The target is the ascorbate-specific PTS system EIIA component from the Terrabacteria group.

Target sequence: MANTLEITPQEIQLKATATNWEEAIKVAANPLVNSNRITEDYVTSMIDSVKKLGPYIVIAPGLALGHARPSAAVKETSFSIATLRQPVKFGSKDNDPVDLIVILASTSDTAHLSLLQKIVTFLNDSNNLTELRKAETHDDATQIANKINGG

Starting minibinder sequence: MSRRERRRLLRRDEGAFGSVRQERRWEQELKEAKEQLAAAPDGEEDRRYNLEVLRSFFQLTLDNRDAQ

The predicted pose of the binder on its target:
Amino acid sequence: MANTLEITPQEIQLKATATNWEEAIKVAANPLVNSNRITEDYVTSMIDSVKKLGPYIVIAPGLALGHARPSAAVKETSFSIATLRQPVKFGSKDNDPVDLIVILASTSDTAHLSLLQKIVTFLNDSNNLTELRKAETHDDATQIANKINGG
Amino acid sequence: MSRRERRRLLRRDEGAFGSVRQERRWEQELKEAKEQLAAAPDGEEDRRYNLEVLRSFFQLTLDNRDAQ
């Protein structure tokens, strides 16, 4: 399954450190860069989109959905999750500050839709969201990955 | 206290996605995303894609709430 779409515990970073929104995007995207699912160009594209278009990606209180258009910089449709030890401001009028960042990368205009469904299903359960925001350990990340993947 | 300020205070107290107040907010966000998509001119393909991802997120969130 070329674009299936399990998250590993390494793609979940808990209580990560970032001092501003640009760093937060970079930190959240790092596991995907390191595993060669995306390139640094995709990270730059996400940051440039926020600079150009404003903080559209801050979609709920404390939640940013980092994304950019499909391009050659996306090697595999994928996602990552980071929670921040200290929330950062993106400039959202109603949803700042952000402590939860989901990076979404898609190889086509539609390849991301099943990932988005998994993300929404997971976050729509208030117990899952509470657990995610409390989580700190590698065991916690493993449990979160299992829940997102269907287990 | 304004209506918006009161909504912010209630939202904080009720938590994440599970509140009636948050449902109304998702409906408003979906409506706004659709309006911005309809207003986006041709040739702003990055903006259109970003808005479509948001529209999909809000729609899926509401569909999940309706299934409960």
């Amino acid at each position: 399954m070329a674009n299936t779409l399990e998250i590993t515990p390494q793609e979940i970073q808990l209580k990560a450190t970032a001092t501003n929104w640009e760093e937060a995007i970079k930190v959240a995207a790092n596991p995907l860069v390191n595993s060669n699912r995306i390139t640094e160009d995709y990270v730059t594209s996400m940051i440039d989109s926020v600079k150009k278009l404003g903080p559209y990606i801050v979609i709920a209180p404390g939640l940013a959905l980092g994304h950019a258009r499909p391009s050659a910089a996306v090697k595999e449709t994928s996602f990552s999750i980071a929670t921040l030890r200290q929330p950062v401001k993106f400039g959202s009028k109603d949803n700042d500050p952000v402590d939860l960042i989901v990076i979404l990368a898609s190889t086509s205009d539609t390849a991301h839709l099943s990932l988005l469904q998994k993300i929404v299903t997971f976050l729509n359960d208030s117990n899952n969201l509470t657990e995610l925001r409390k989580a700190e350990t590698h065991d916690d990340a493993t449990q979160i990955a299992n829940k997102i993947n269907g287990g | 206290m304004s209506r918006r300020e009161r909504r912010r205070l209630l939202r904080r107290d009720e938590g994440a996605f599970g509140s009636v107040r948050q449902e109304r907010r998702w409906e408003q966000e979906l409506k706004e995303a659709k309006e911005q998509l309809a207003a986006a001119p041709d040739g702003e393909e990055d903006r259109r894609y970003n808005l479509e991802v948001l529209r999909s997120f809000f729609q899926l969130t509401l569909d999940n709430r309706d299934a409960q």

All structures and binding effects described here are computed predictions, not measurements.

## Variant 1: Y49W, L60N and R65L

With Y49W, L60N and R65L in the binder, predicted binding is much weaker. In the starting design, Y49 lies against the target's A68, R69, P70 and D109 and hydrogen bonds to its H112. Binder L60 meets target L116, Q117 and V120, while binder R65 touches target N124. The variant cannot be placed reliably, and no single substitution can be blamed. The start remains the working design.

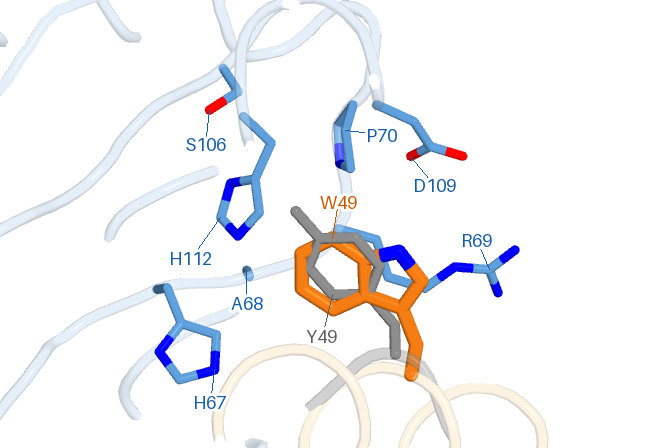
Y49W, with the old side chain in gray, the new one in orange and target residues, including R69, P70 and H112, in blue. The close-ups each come from a single predicted structure, whose polar contacts are dashed; a bond that most other predictions lack is treated as absent in the text.

## Variant 2: Y49L and L60F

Pairing Y49L with L60F also comes out far behind in the prediction, with no dependable binding geometry. Leucine lacks the ring that rests on the target's loop and the hydroxyl that bonds to its H112. Phenylalanine, meanwhile, may be too bulky beside target L116 and V120.

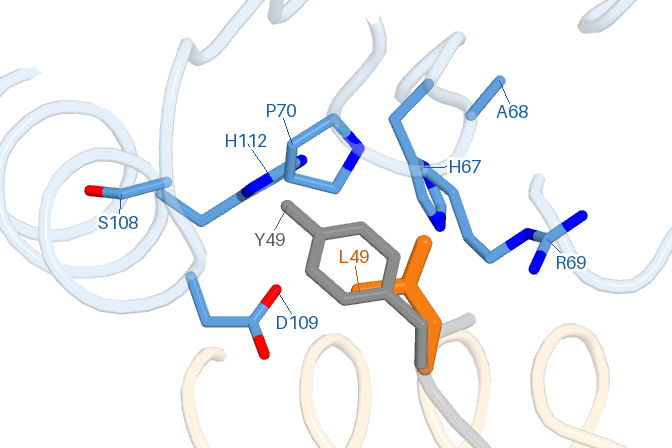
Y49L beside target R69, P70, D109 and H112.

## Variant 3: K34E and T61L

K34E and T61L leave predicted affinity about the same. Binder position 34 has no lasting contact with either charge. T61 only grazes target V120 and N124, whereas leucine settles against V120. That contact, along with some shifts elsewhere, brings no net benefit, so neither substitution is kept.

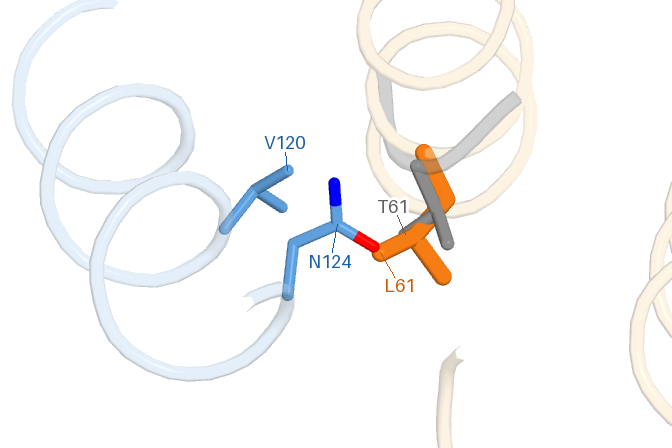
T61L next to target V120 and N124.

## Variant 4: E45W and D46Y

E45W with D46Y is predicted to destabilize the complex severely. Both original acids touch target R69, and D46 forms a salt bridge with it. The aromatic replacements have no clear placement, but losing that charge pair while adding two large rings is a plausible cause.

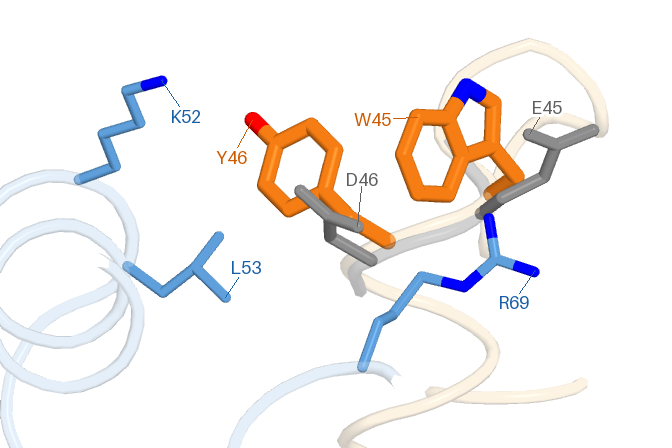
D46Y and E45W near target K52, L53 and R69.

## Variant 5: D46W and Y49I

Predicted affinity falls steeply with D46W and Y49I. Tryptophan cannot keep the salt bridge to target R69, and isoleucine cannot reproduce tyrosine's hydrogen bond to target H112. The bound arrangement is uncertain, perhaps because neighboring anchors disappear together.

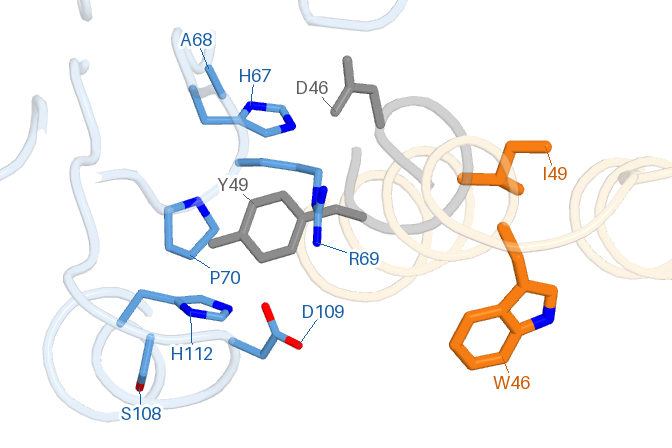
Y49I and D46W, laid onto the earlier design's pose, with target R69, P70 and H112.

## Variant 6: Y49Q, S56W and F57I

The modelled interaction gets much weaker with Y49Q, S56W and F57I. Besides Y49, the binder loses the F57 ring, which sits on the hydrophobic target residues I59, L116 and V120. Its small S56, just within reach of target L113 and L116, becomes very large. Without a trustworthy structure, any of these could be responsible.

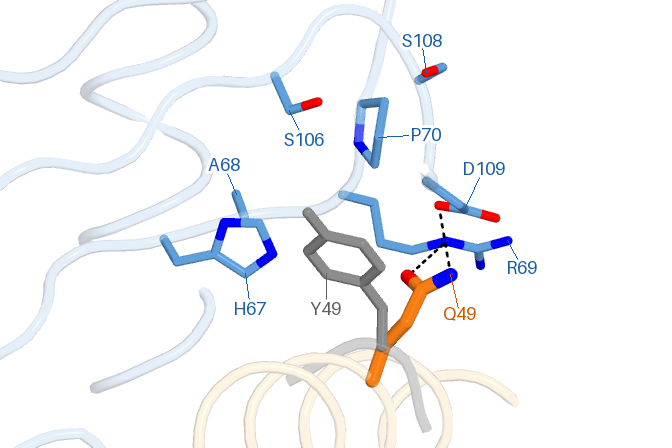
Y49Q among target H67, A68, R69, P70 and D109.

## Variant 7: R47W and N50F

R47W plus N50F comes out behind in the prediction. In the working design, R47 leans on target L53, and N50 makes a backbone hydrogen bond with target H67. Large aromatic groups may crowd this area, though the variant's position is too uncertain to tell.

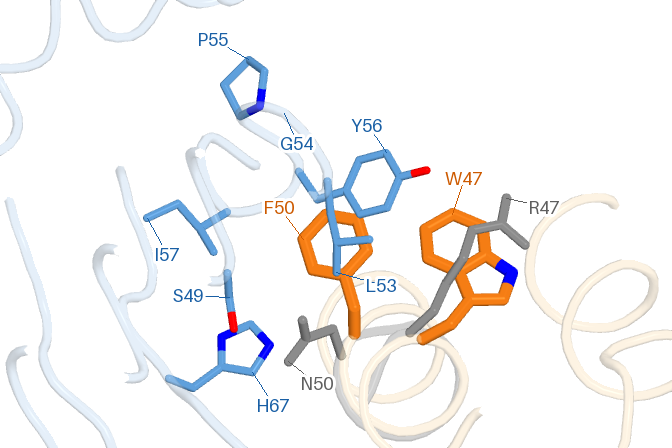
N50F and R47W, laid onto the earlier design's pose, with target L53, Y56 and H67.

## Variant 8: E45V

With E45V alone, predicted binding is stronger. Valine rests against target R69 just as glutamate does, so this contact appears not to need a negative charge, perhaps because binder D46 already supplies one. Binder F17 also picks up a contact with target L63. E45V joins the working design.

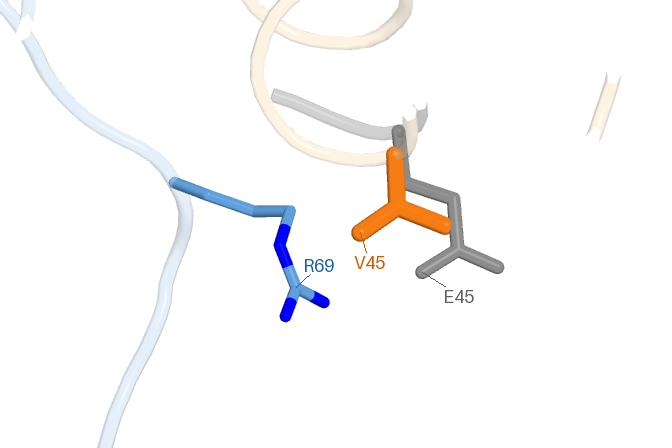
E45V beside target R69.

## Variant 9: R25T and F57W

R25T and F57W together make little difference to predicted binding. Tryptophan keeps phenylalanine's contacts with target I59, L65, L116 and V120 and extends to L63 and I119. Threonine, however, gives up arginine's hydrogen bond to target N95. The effects may cancel, or both may be small. Neither substitution is carried forward.

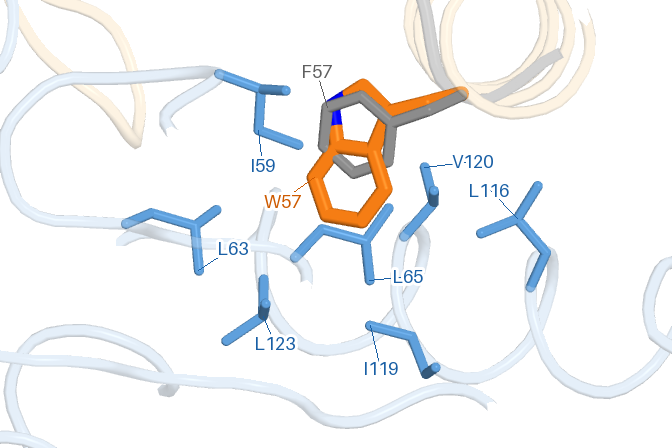
F57W among target I59, L63, L65, L116, I119 and V120.

## Variant 10: S56D and L60Q

Predicted affinity rises with S56D and L60Q. Where serine hardly reaches the target, aspartate hydrogen bonds to its H112 and touches its L113. Glutamine retains leucine's packing against target L116 and V120 and adds hydrogen bonding to the backbone at L113 and Q117.

Elsewhere, binder N64 gains a hydrogen bond to target N124, while binder Y49 and N50 lose contacts with target H112 and H67, respectively. The new polar links along the target helix seem to outweigh those losses, and both substitutions enter the working design.

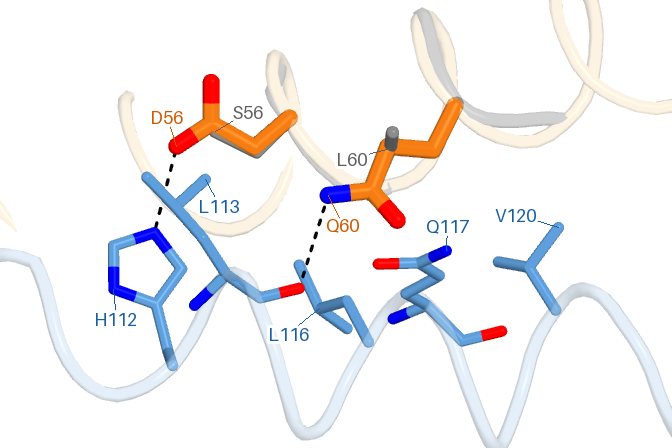
L60Q and S56D along target H112, L113, L116, Q117 and V120.

## Variant 11: F57V

F57V is predicted to destabilize the complex. Phenylalanine spans target I59, L65, L116 and V120, but valine reaches only L116, and neighboring binder F58 loses target I59 as well. The shorter side chain probably leaves this hydrophobic patch underfilled, and new contacts from the binder's A16 and F17 do not compensate.

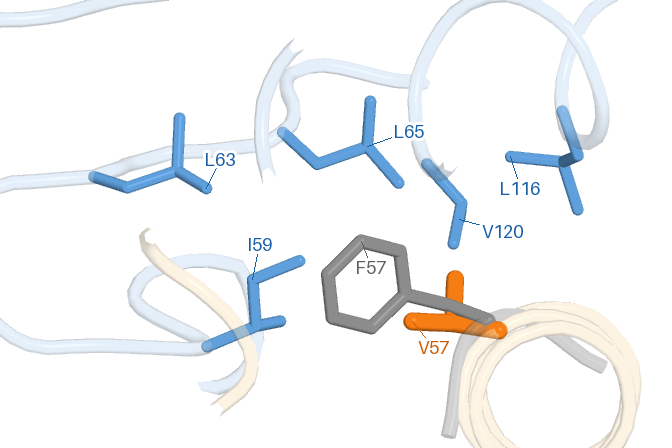
F57V facing target I59, L65, L116 and V120.

## Variant 12: L54I and N64D

The prediction puts L54I with N64D roughly level with the working design. Binder position 54 trades target Y56 for I59, and aspartate at 64 preserves asparagine's hydrogen bond to target N124 and contact with V120. Both replacements resemble the originals in size, which may explain the tolerance. Neither is adopted.

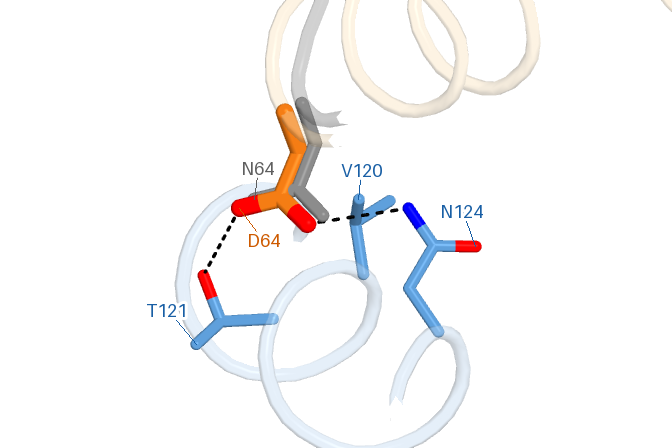
N64D near target V120, T121 and N124.

## Variant 13: D46Q and D56Y

Combining D46Q and D56Y makes predicted binding far weaker. Neutral glutamine cannot form the salt bridge with target R69, and tyrosine may not fit where aspartate bonds to target H112. No reliable complex emerges, and this variant alone cannot separate the two effects.

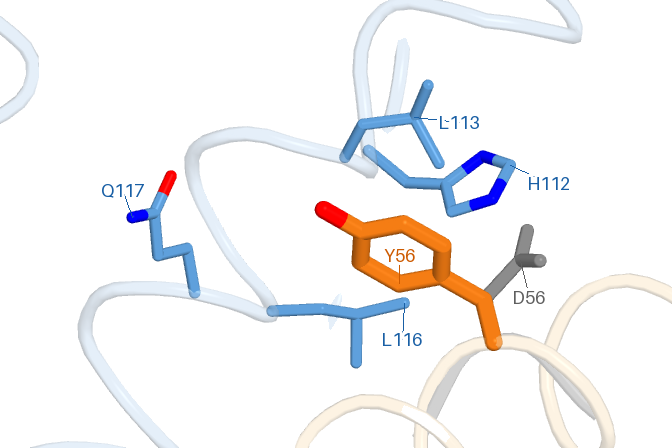
D56Y beside target H112, L113, L116 and Q117.

## Variant 14: Q22M and R65L

Q22M with R65L comes out ahead in the prediction, and both are kept. The contacts offer little explanation. Methionine, like glutamine, only brushes target P61, and leucine makes less contact with target N124 than arginine does. Farther away, binder N50 gains a hydrogen bond to target S49, and binder L54 loses touch with target Y56.

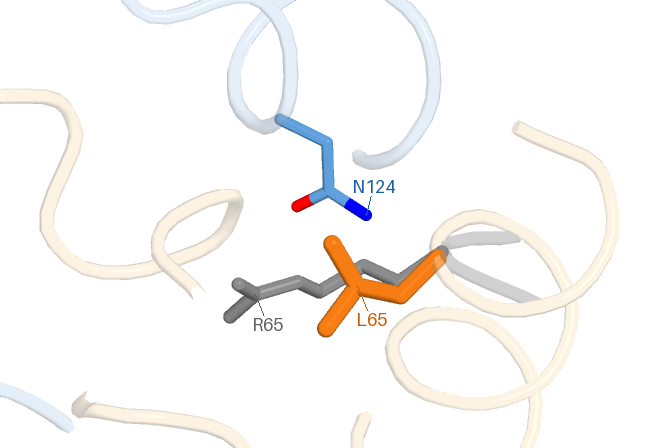
R65L next to target N124.

## Variant 15: G18K and R25K

Predicted affinity holds steady with G18K and R25K. Lysine at binder position 18 finds no consistent partner. At 25, arginine lies against target P61 and hydrogen bonds to N95, whereas lysine merely skims them, suggesting that this bond is dispensable. The working design stays as it is.

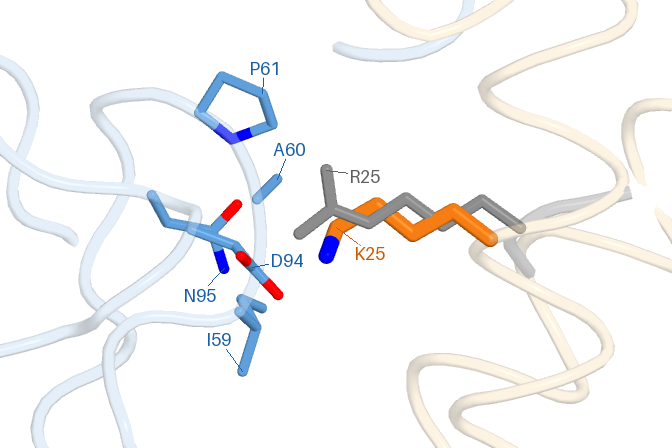
R25K near target I59, P61 and N95.

## Variant 16: M22Q

Restoring glutamine with M22Q leaves the modelled interaction essentially unchanged. Either side chain makes only glancing contact around target P61. This points to R65L as the likelier source of the gain in variant 14, although the mechanism remains unclear. The working design retains M22.

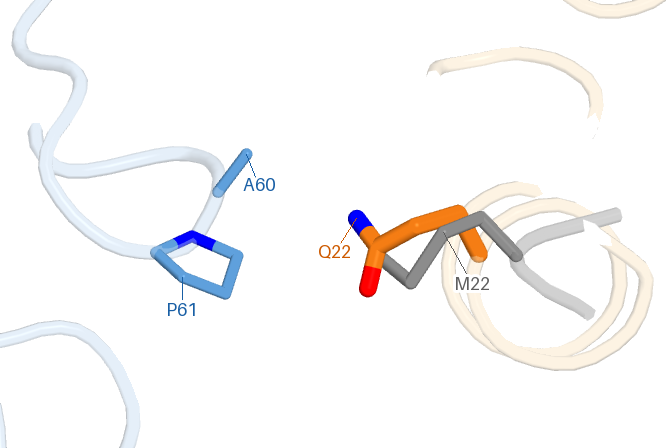
M22Q beside target A60 and P61.

## Variant 17: V53E

With V53E, predicted affinity falls sharply. Valine nestles against target H67 and H112. Glutamate keeps both contacts and even hydrogen bonds to H112, but binder D56 loses its hold on that histidine, and binder Y49 loses target D109. The new acid probably competes with D56 and puts a charge where a small nonpolar group fits better.

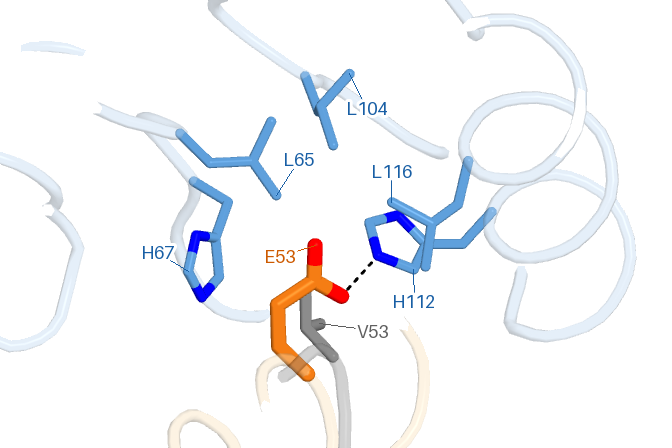
V53E among target L65, H67, L104, H112 and L116.

## Variant 18: D46Q

On its own, D46Q makes the modelled interaction weaker. The salt bridge to target R69 gives way to faint contacts with target S49, L53 and R69, so the charge appears to matter. The drop is smaller than in variant 13, suggesting that D56Y carries its own cost there, although the working design has since changed.

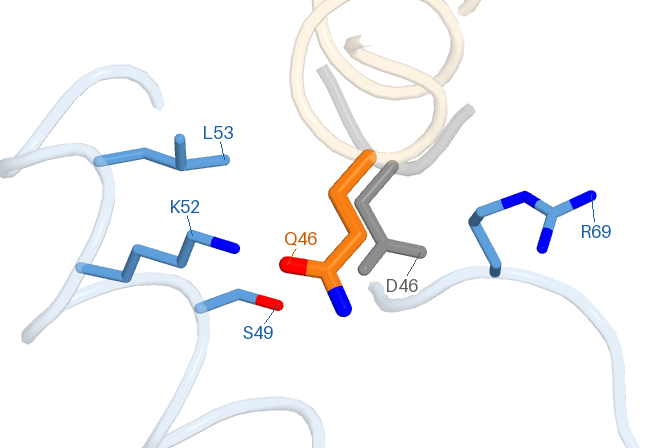
D46Q near target S49, K52, L53 and R69.

## Variant 19: F17Y, W26F and N50T

F17Y, W26F and N50T together are predicted to stabilize the complex, and all three are kept. Tyrosine stays against target A60 and L63, exchanges L123 and N124 for P61 and L129, and hydrogen bonds to the target's R133 and P61 backbone. Binder F26 covers target A60 as tryptophan does. Binder T50 keeps the hydrogen bond to target H67 while dropping those to S49 and Y56. The tyrosine hydroxyl is an appealing explanation, but no variant isolates it.

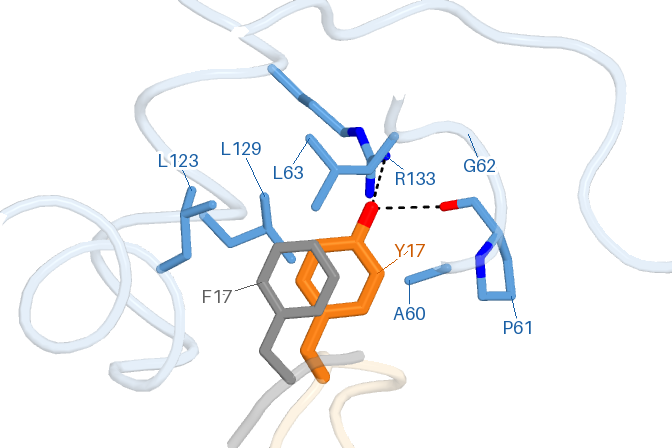
F17Y among target A60, P61, L63, L129 and R133.

## The final design

Variant 19 is the best overall, with predicted binding far stronger than that of the start. It carries F17Y, Q22M, W26F, E45V, N50T, S56D, L60Q and R65L.

Final sequence: MSRRERRRLLRRDEGAYGSVRMERRFEQELKEAKEQLAAAPDGEVDRRYTLEVLRDFFQQTLDNLDAQ

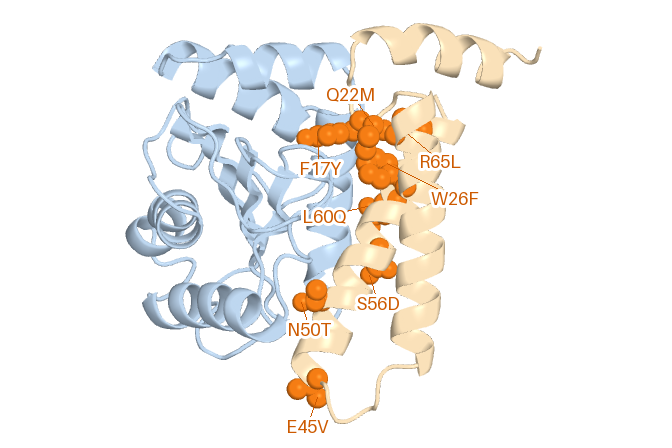
The whole final complex, with the target in pale blue, the binder in pale orange and side chains that differ from the start as orange spheres.

## What this target wants from a binder

The predictions favor an interface carried mainly by the binder's third helix, with a nonpolar center. That means a large aromatic at 57 for target I59, L65, L116 and V120, and a compact valine at 53 against target H67 and H112. Tyrosine looks best kept at 49, although every replacement comes with other substitutions.

Around that center, the predictions favor well-placed polar groups: aspartate at 46 for target R69, and aspartate at 56 together with glutamine at 60 for the target helix from H112 to V120. Valine is preferred to glutamate at 45. Tyrosine at 17, alongside F26 and T50, is also favored, as is probably leucine at 65, while binder positions 18, 22, 25 and 34 appear tolerant.

The changes to avoid are shrinking 57, placing an acid at 53 and neutralizing 46. Bulky aromatics at 45–47, 50 or 56 also look risky, since every combination containing one is predicted to bind more weakly.